# Substitutions in a minibinder against an Actinidia PCNA-like protein

Target, a proliferating cell nuclear antigen-like protein from Actinidia: MISLKKIEGRILRKLVWPLALIQFHGAAIWGRDYFTVQVSSGELMGTLRLKSSCFDQYICYEPTRTWLNLEDLNDIISFIVDDECLIVSAVTSWNDQVTYVHFVFEILGTVKFTTKTLRGGPIPNHHRDMNESEFAYEVVVGLPSEKFRQIINHFYQPGLPFVEAFVIDDEVTFRIGPYEDIVLTTAGGDCVIGGTYDFYRVVIRIYLLDCPDSYIAASEHCNTVWLLQSEGDSPDMVYFPLGELGNFMFYRNR

Starting binder, 64 residues: PTKEERIELIELSILRAELEQEIKDFLDEFKKGEGPISLPELQEKFDAYDLRMFAIQRRAEILS

Predicted complex (target, then binder):
Amino acid sequence: MISLKKIEGRILRKLVWPLALIQFHGAAIWGRDYFTVQVSSGELMGTLRLKSSCFDQYICYEPTRTWLNLEDLNDIISFIVDDECLIVSAVTSWNDQVTYVHFVFEILGTVKFTTKTLRGGPIPNHHRDMNESEFAYEVVVGLPSEKFRQIINHFYQPGLPFVEAFVIDDEVTFRIGPYEDIVLTTAGGDCVIGGTYDFYRVVIRIYLLDCPDSYIAASEHCNTVWLLQSEGDSPDMVYFPLGELGNFMFYRNR
Amino acid sequence: PTKEERIELIELSILRAELEQEIKDFLDEFKKGEGPISLPELQEKFDAYDLRMFAIQRRAEILS
């Protein structure tokens, strides 16, 4: 049995859009600790995680996953009225071929409600599950989300797969070819840097893969964007905190 | 802004600087500790930082 309830449904209104900008279909995953939406386009993985604790009710007796049209999901969620409570339930057919996702919109203080339903299918074989809880990082950079948007808009070019951030000591340099660098320093109050190595430049790659608008849209939900780099097997990641709700994570899935 | 509001804006600026230093100190300890930080542990710190910074920005906007 899968059910979740958010009394202040308006909080969820814009959270699907950043992922819908990456790809039109994605996985919706009801787990014990998170409700998750995952999408991939080529090697870019985008994840929205909403903590089970951010819901007024969250029932997940058995983990459930389905493949949804994110454009349709976004249309449903984006029309939540300011005073509506959202209730979502999911029922999977006996042969696991179809999942019906039911949305109930209840106007607070009334007996009025409306309903919508989405039909989901099995997750395709090409969609890989990633266990982000196993990722670990040695270098992190935090910067204001508005500055992050300026950097993305400044450096984006069609056909370039990523923007590189070069980190040494207390300085981050964003650079592409002959274009003018953007330099952030901790002394100037432009960013926070941790875990850097003396005398060595660390490179963090922001994998845009023709999806700059998704990064911009995700960053509008947070004050600080985090760039993460691992010396091990964890992919470079862009992390967008959503406070008590959860987070977005954008990274390369190879 | 009133005198009281200007004083509060300065206090918010100091609080912002303290938060930035706290997250930096946390991350710098891991460099000294010689290991990577798990994403769940980083998430806890990032989420707390963002929540506190949002509160500061909202209060500063009200005062200006």

The site combines a hydrophobic strand surface (target V140, V192, W226, L228, Y239), the basic R49 and K51, and exposed backbone around F135, Y137 and N223. The binder covers it with two helices and their connecting loop. All structures and binding effects here, however plausible, are computed rather than measured.

## I23->V and D28->H

This variant is predicted to bind about as tightly as the running best, the starting design. In the first helix, the smaller V23 still reaches target V192 and W226, while H28 gives up only a marginal contact. Neither substitution is kept.

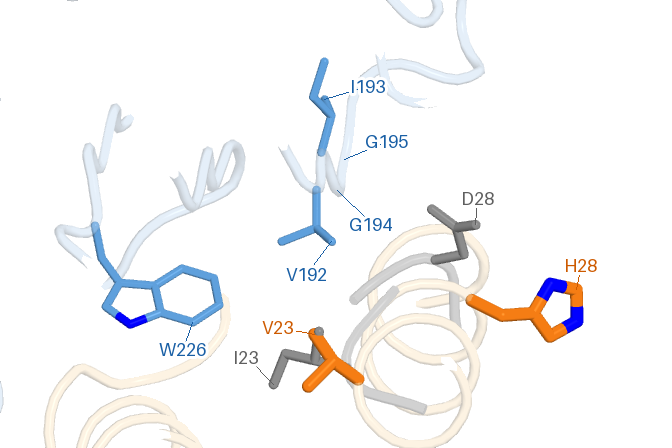
I23->V and D28->H near target V192, G194 and W226, with old side chains gray, new ones orange and target residues blue. In every panel, a dashed line is a polar contact in that particular model; some don't hold up in repeat predictions, and the text doesn't count them.

## L42->W and F46->L

The computed verdict on this pair is detrimental. In the second helix, W42 adds a hydrogen bond to the target Y137 backbone, but L46 loses the contacts F46 makes with target V140 and L228. The new bond may not compensate for a less filled hydrophobic patch. Both are discarded.

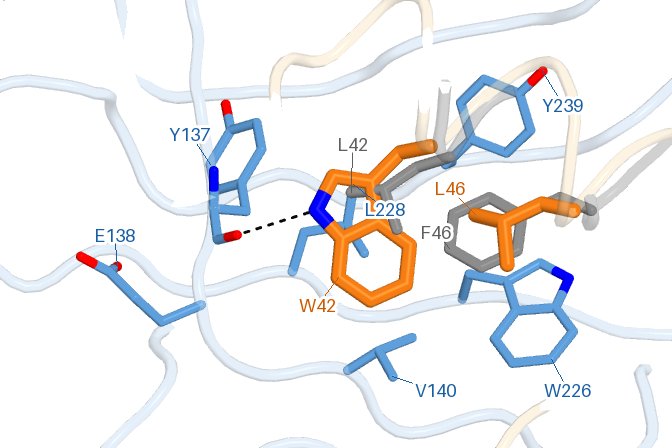
L42->W and F46->L beside target Y137, V140, W226, L228 and Y239.

## P36->N and S38->L

Computationally, this variant binds far less favorably than the running best. Loop residue P36 lies against target A136, Y137 and E138, whereas neither new residue holds a steady contact and the binder adopts a different pose. An altered loop shape may be responsible. The pair is dropped.

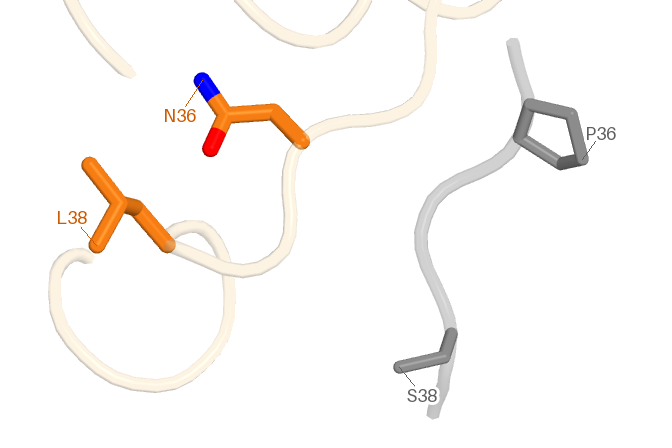
P36->N and S38->L, with the old binder laid onto the new pose and no target residue near enough to draw.

## Q57->E and A60->E

With these substitutions, the modelled interaction is favored. E57 loses the glutamine's hydrogen bond to target N223, and position 60 makes no steady contact either way. Elsewhere, binder D50 gains a bond to the target G243 backbone, and L27 shifts from target V140 toward V192 and I193. The substituted residues' own contacts do not explain the gain. This becomes the running best.

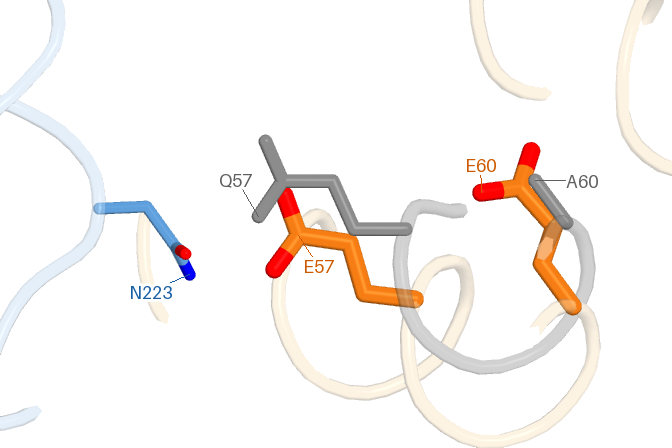
Q57->E and A60->E, shown with target N223.

## I37->A and Q43->E

Here affinity is expected to decrease. A37 preserves the backbone hydrogen bond to target Y137. E43 trades hydrogen bonds with target Y34 and R49 for a salt bridge to R49. Burying a carboxylate beside target Y239 may cost more than the charge pairing returns. Neither is retained.

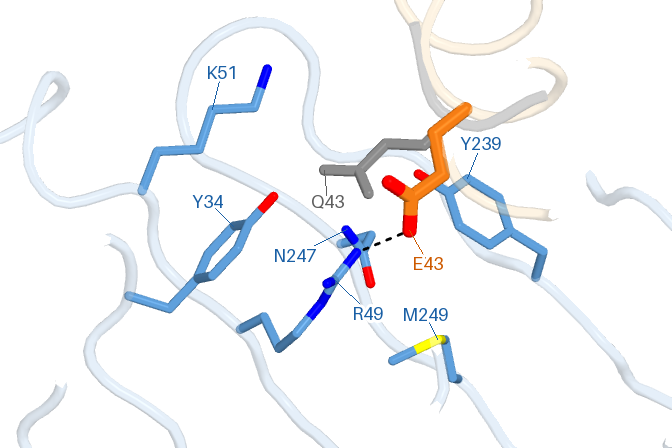
Q43->E near target Y34, R49 and Y239.

## L39->V and F54->Y

The predicted outcome is a large loss of affinity. V39 keeps the backbone bond to target F135 but falls short of M237 and Y239, which leucine reaches. Position 54 only grazes target N223 with either ring, so the shortened side chain at 39 is the likelier cause. The running best stands.

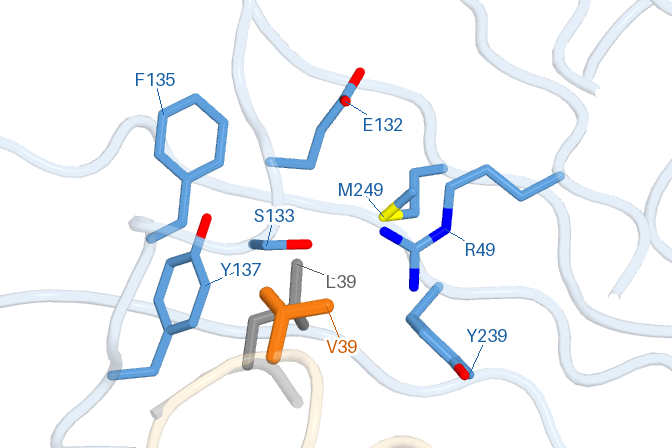
L39->V beside target E132, F135, Y137 and Y239.

## Q43->W and F54->K

This variant is predicted to bind more tightly than the running best. W43 gives up glutamine's hydrogen bonds but spreads its broad ring across target R49, S133, Y239 and M249. The long, flexible K54 donates a hydrogen bond to the target H221 backbone, and binder D47 gains a salt bridge with target R49. Either substitution could account for the gain, and both are carried forward.

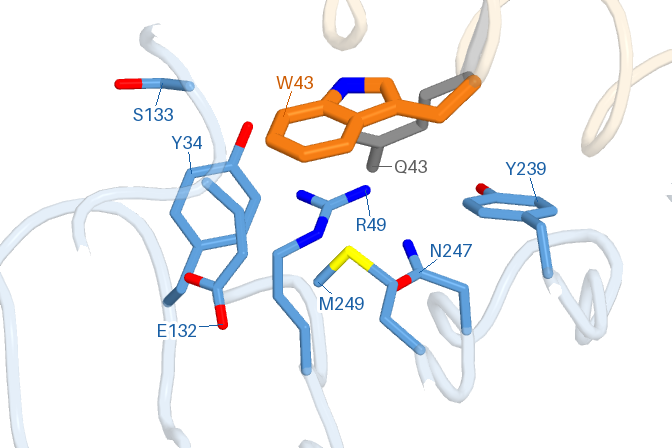
Q43->W among target R49, S133, Y239 and M249.

## K31->H and G33->I

The computed verdict on these changes is inconsequential. H31 replaces glancing contacts with hydrogen bonds to target D198 and the G195 backbone, and I33 brushes target T196. Bonds at this edge may be worth little because water competes for them. Neither change is kept.

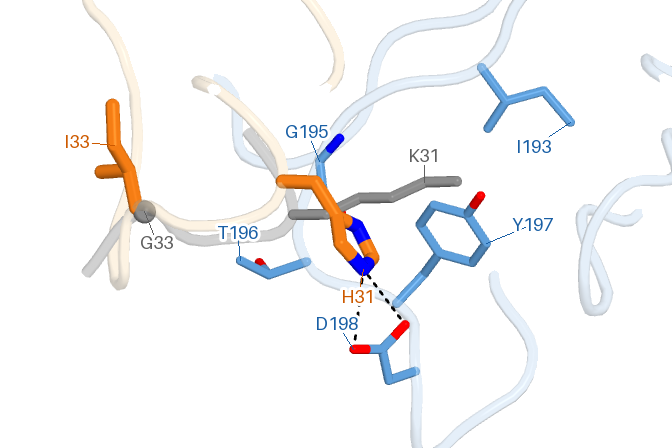
K31->H and G33->I near target G195, T196 and D198.

## F46->Y and E57->M

In the model, this variant binds much less favorably than the running best. Y46 stays against target W226 and Y239 but leaves V140 and L228 for P241, while position 57 remains marginal. Binder D50 also loses hold of target G243. The added hydroxyl plausibly fits poorly in the nonpolar patch. The pair is discarded.

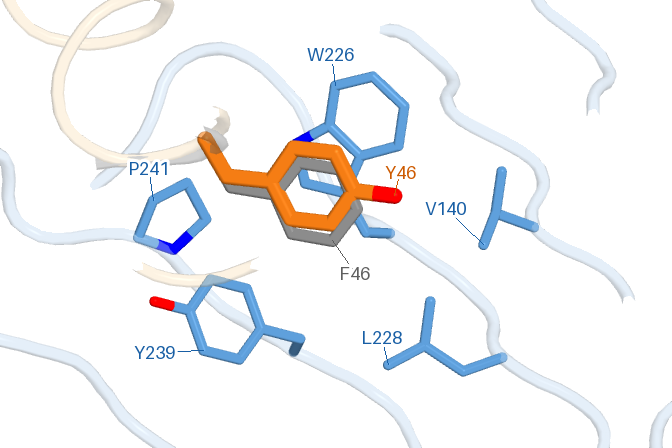
F46->Y among target V140, W226, L228, Y239 and P241.

## P36->G and I37->A

Under this pair, the predicted interaction is essentially unaffected. G36 retains only faint contact with target Y137 and E138, and A37 keeps its backbone bond to Y137. Proline thus seems dispensable, and the tolerance of alanine points to Q43->E as the earlier liability. The running best is unchanged.

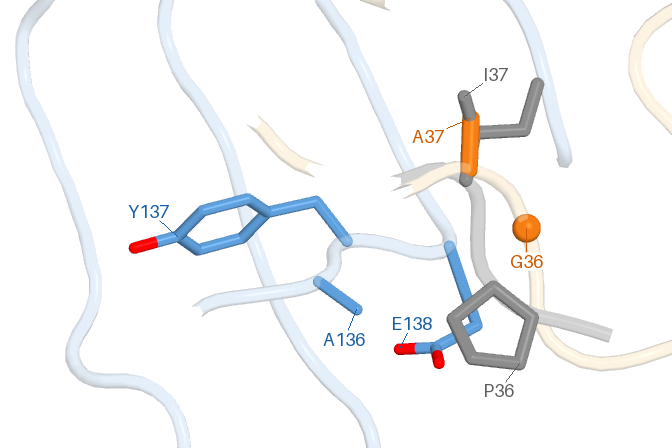
P36->G and I37->A alongside target A136, Y137 and E138.

## L27->R and K54->N

With these changes, affinity is expected to fall sharply. R27 abandons leucine's seat on target V192, I193, G194 and W226 for a salt bridge with D170. N54 bonds to target N223 instead of the H221 backbone. Lost hydrophobic burial is a likely cause, though both changes may contribute. Neither is kept.

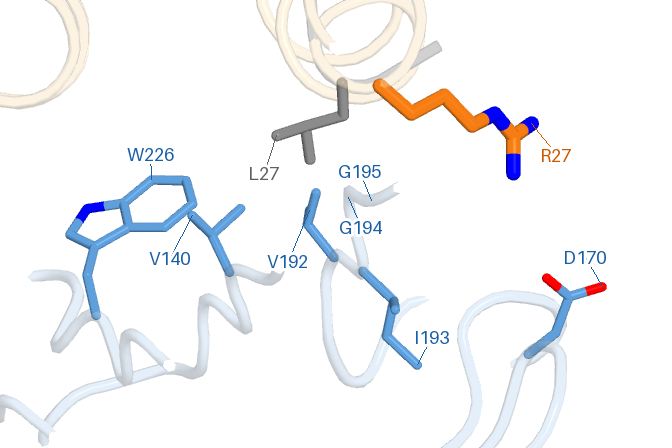
L27->R near target D170, V192, I193, G194 and W226.

## F30->L and D50->L

The prediction for this pair is a large loss of affinity. L30 keeps target V140 but no longer covers G194 and G195, where a flat ring can lie close. L50 still touches target P241 and G243 but cannot reproduce aspartate's hydrogen bonds to the N223 and G243 backbone. Either loss could matter, and both substitutions are dropped.

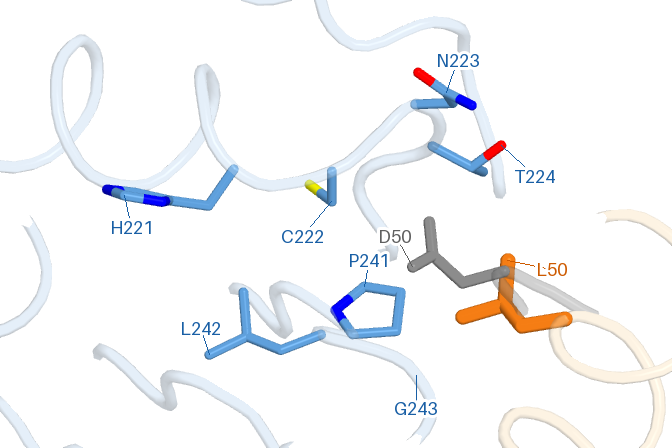
D50->L beside target C222, N223, P241 and G243.

## I23->M and W43->F

This variant is predicted to bind far less tightly than the running best. M23 settles against target W226. F43 retains target R49, Y239 and M249 but misses S133, and the salt bridge from binder D47 to target R49 disappears. Aromatic character alone may be insufficient at 43, although methionine's share is unknown. The running best stands.

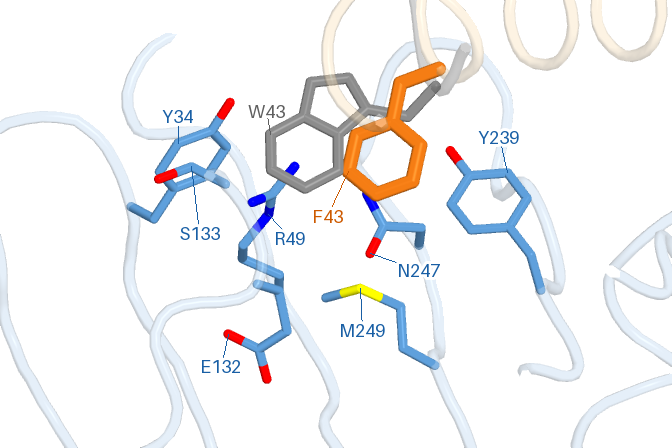
W43->F among target R49, S133, Y239 and M249.

## F30->H and W43->L

The computed verdict here is strongly detrimental. The more polar H30 makes no steady contact with the target, and L43 reaches only Y239 of tryptophan's partners. Both helices lose nonpolar coverage, which probably explains the decline. Neither is retained.

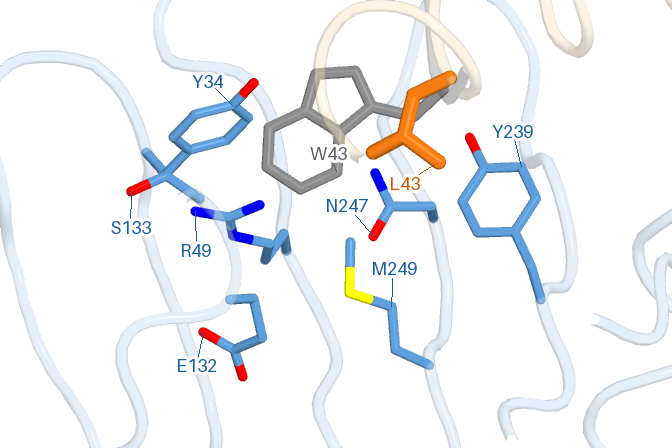
W43->L near target R49, S133, Y239 and M249.

## W43->E and D50->N

Computationally, this variant binds far less favorably than the running best. E43 pairs with target R49, while binder D47 loses that partner, and target S133 and M249 lose tryptophan's cover. N50 bonds to the target N223 and T224 backbone but releases G243. As before, a salt bridge at 43 appears to be a poor exchange, though N50 may contribute. Both are discarded.

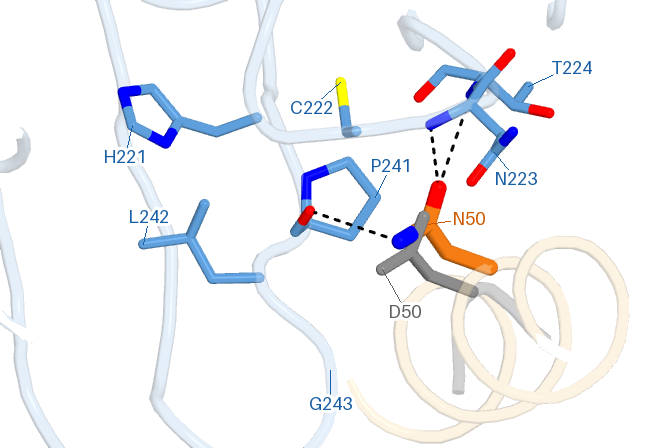
D50->N beside target N223, T224, P241 and G243.

## The resulting design

The best design carries Q43->W, F54->K, Q57->E and A60->E. It is predicted to bind far better than the start, with a confidently modelled interface.

Final sequence: PTKEERIELIELSILRAELEQEIKDFLDEFKKGEGPISLPELWEKFDAYDLRMKAIERREEILS

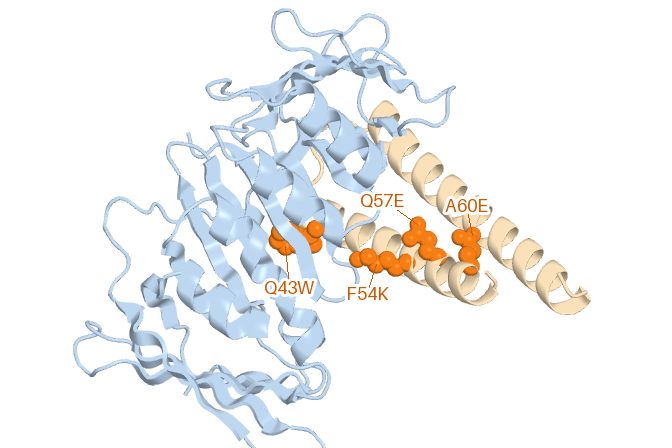
The whole final complex, with the target pale blue, the binder pale orange and side chains that differ from the start as orange spheres.

## What this target wants

Because substitutions come in pairs, preferences at single positions are inferences. The predictions favor a well-filled hydrophobic core: binder L27 over target V192 and W226, F30 over G194 and G195, L39 reaching M237, and F46 spanning V140, W226, L228 and Y239. At binder position 43, they favor tryptophan's broad ring between target R49, S133 and M249.

Polar groups complete the modelled interface. The binder backbone at 37 and 39 pairs with target Y137 and F135, binder D47 meets target R49 and K51, and binder D50 and K54 bond to target backbone at N223, G243 and H221. Glutamates at 57 and 60 are favored together for unclear reasons, while positions 23, 28, 31, 33, 36 and 37 tolerate some change.

The predictions disfavor shrinking core side chains, adding a hydroxyl at 46, replacing D50, placing charges at 27 or 43 for the sake of a salt bridge, and loop changes that shift the pose.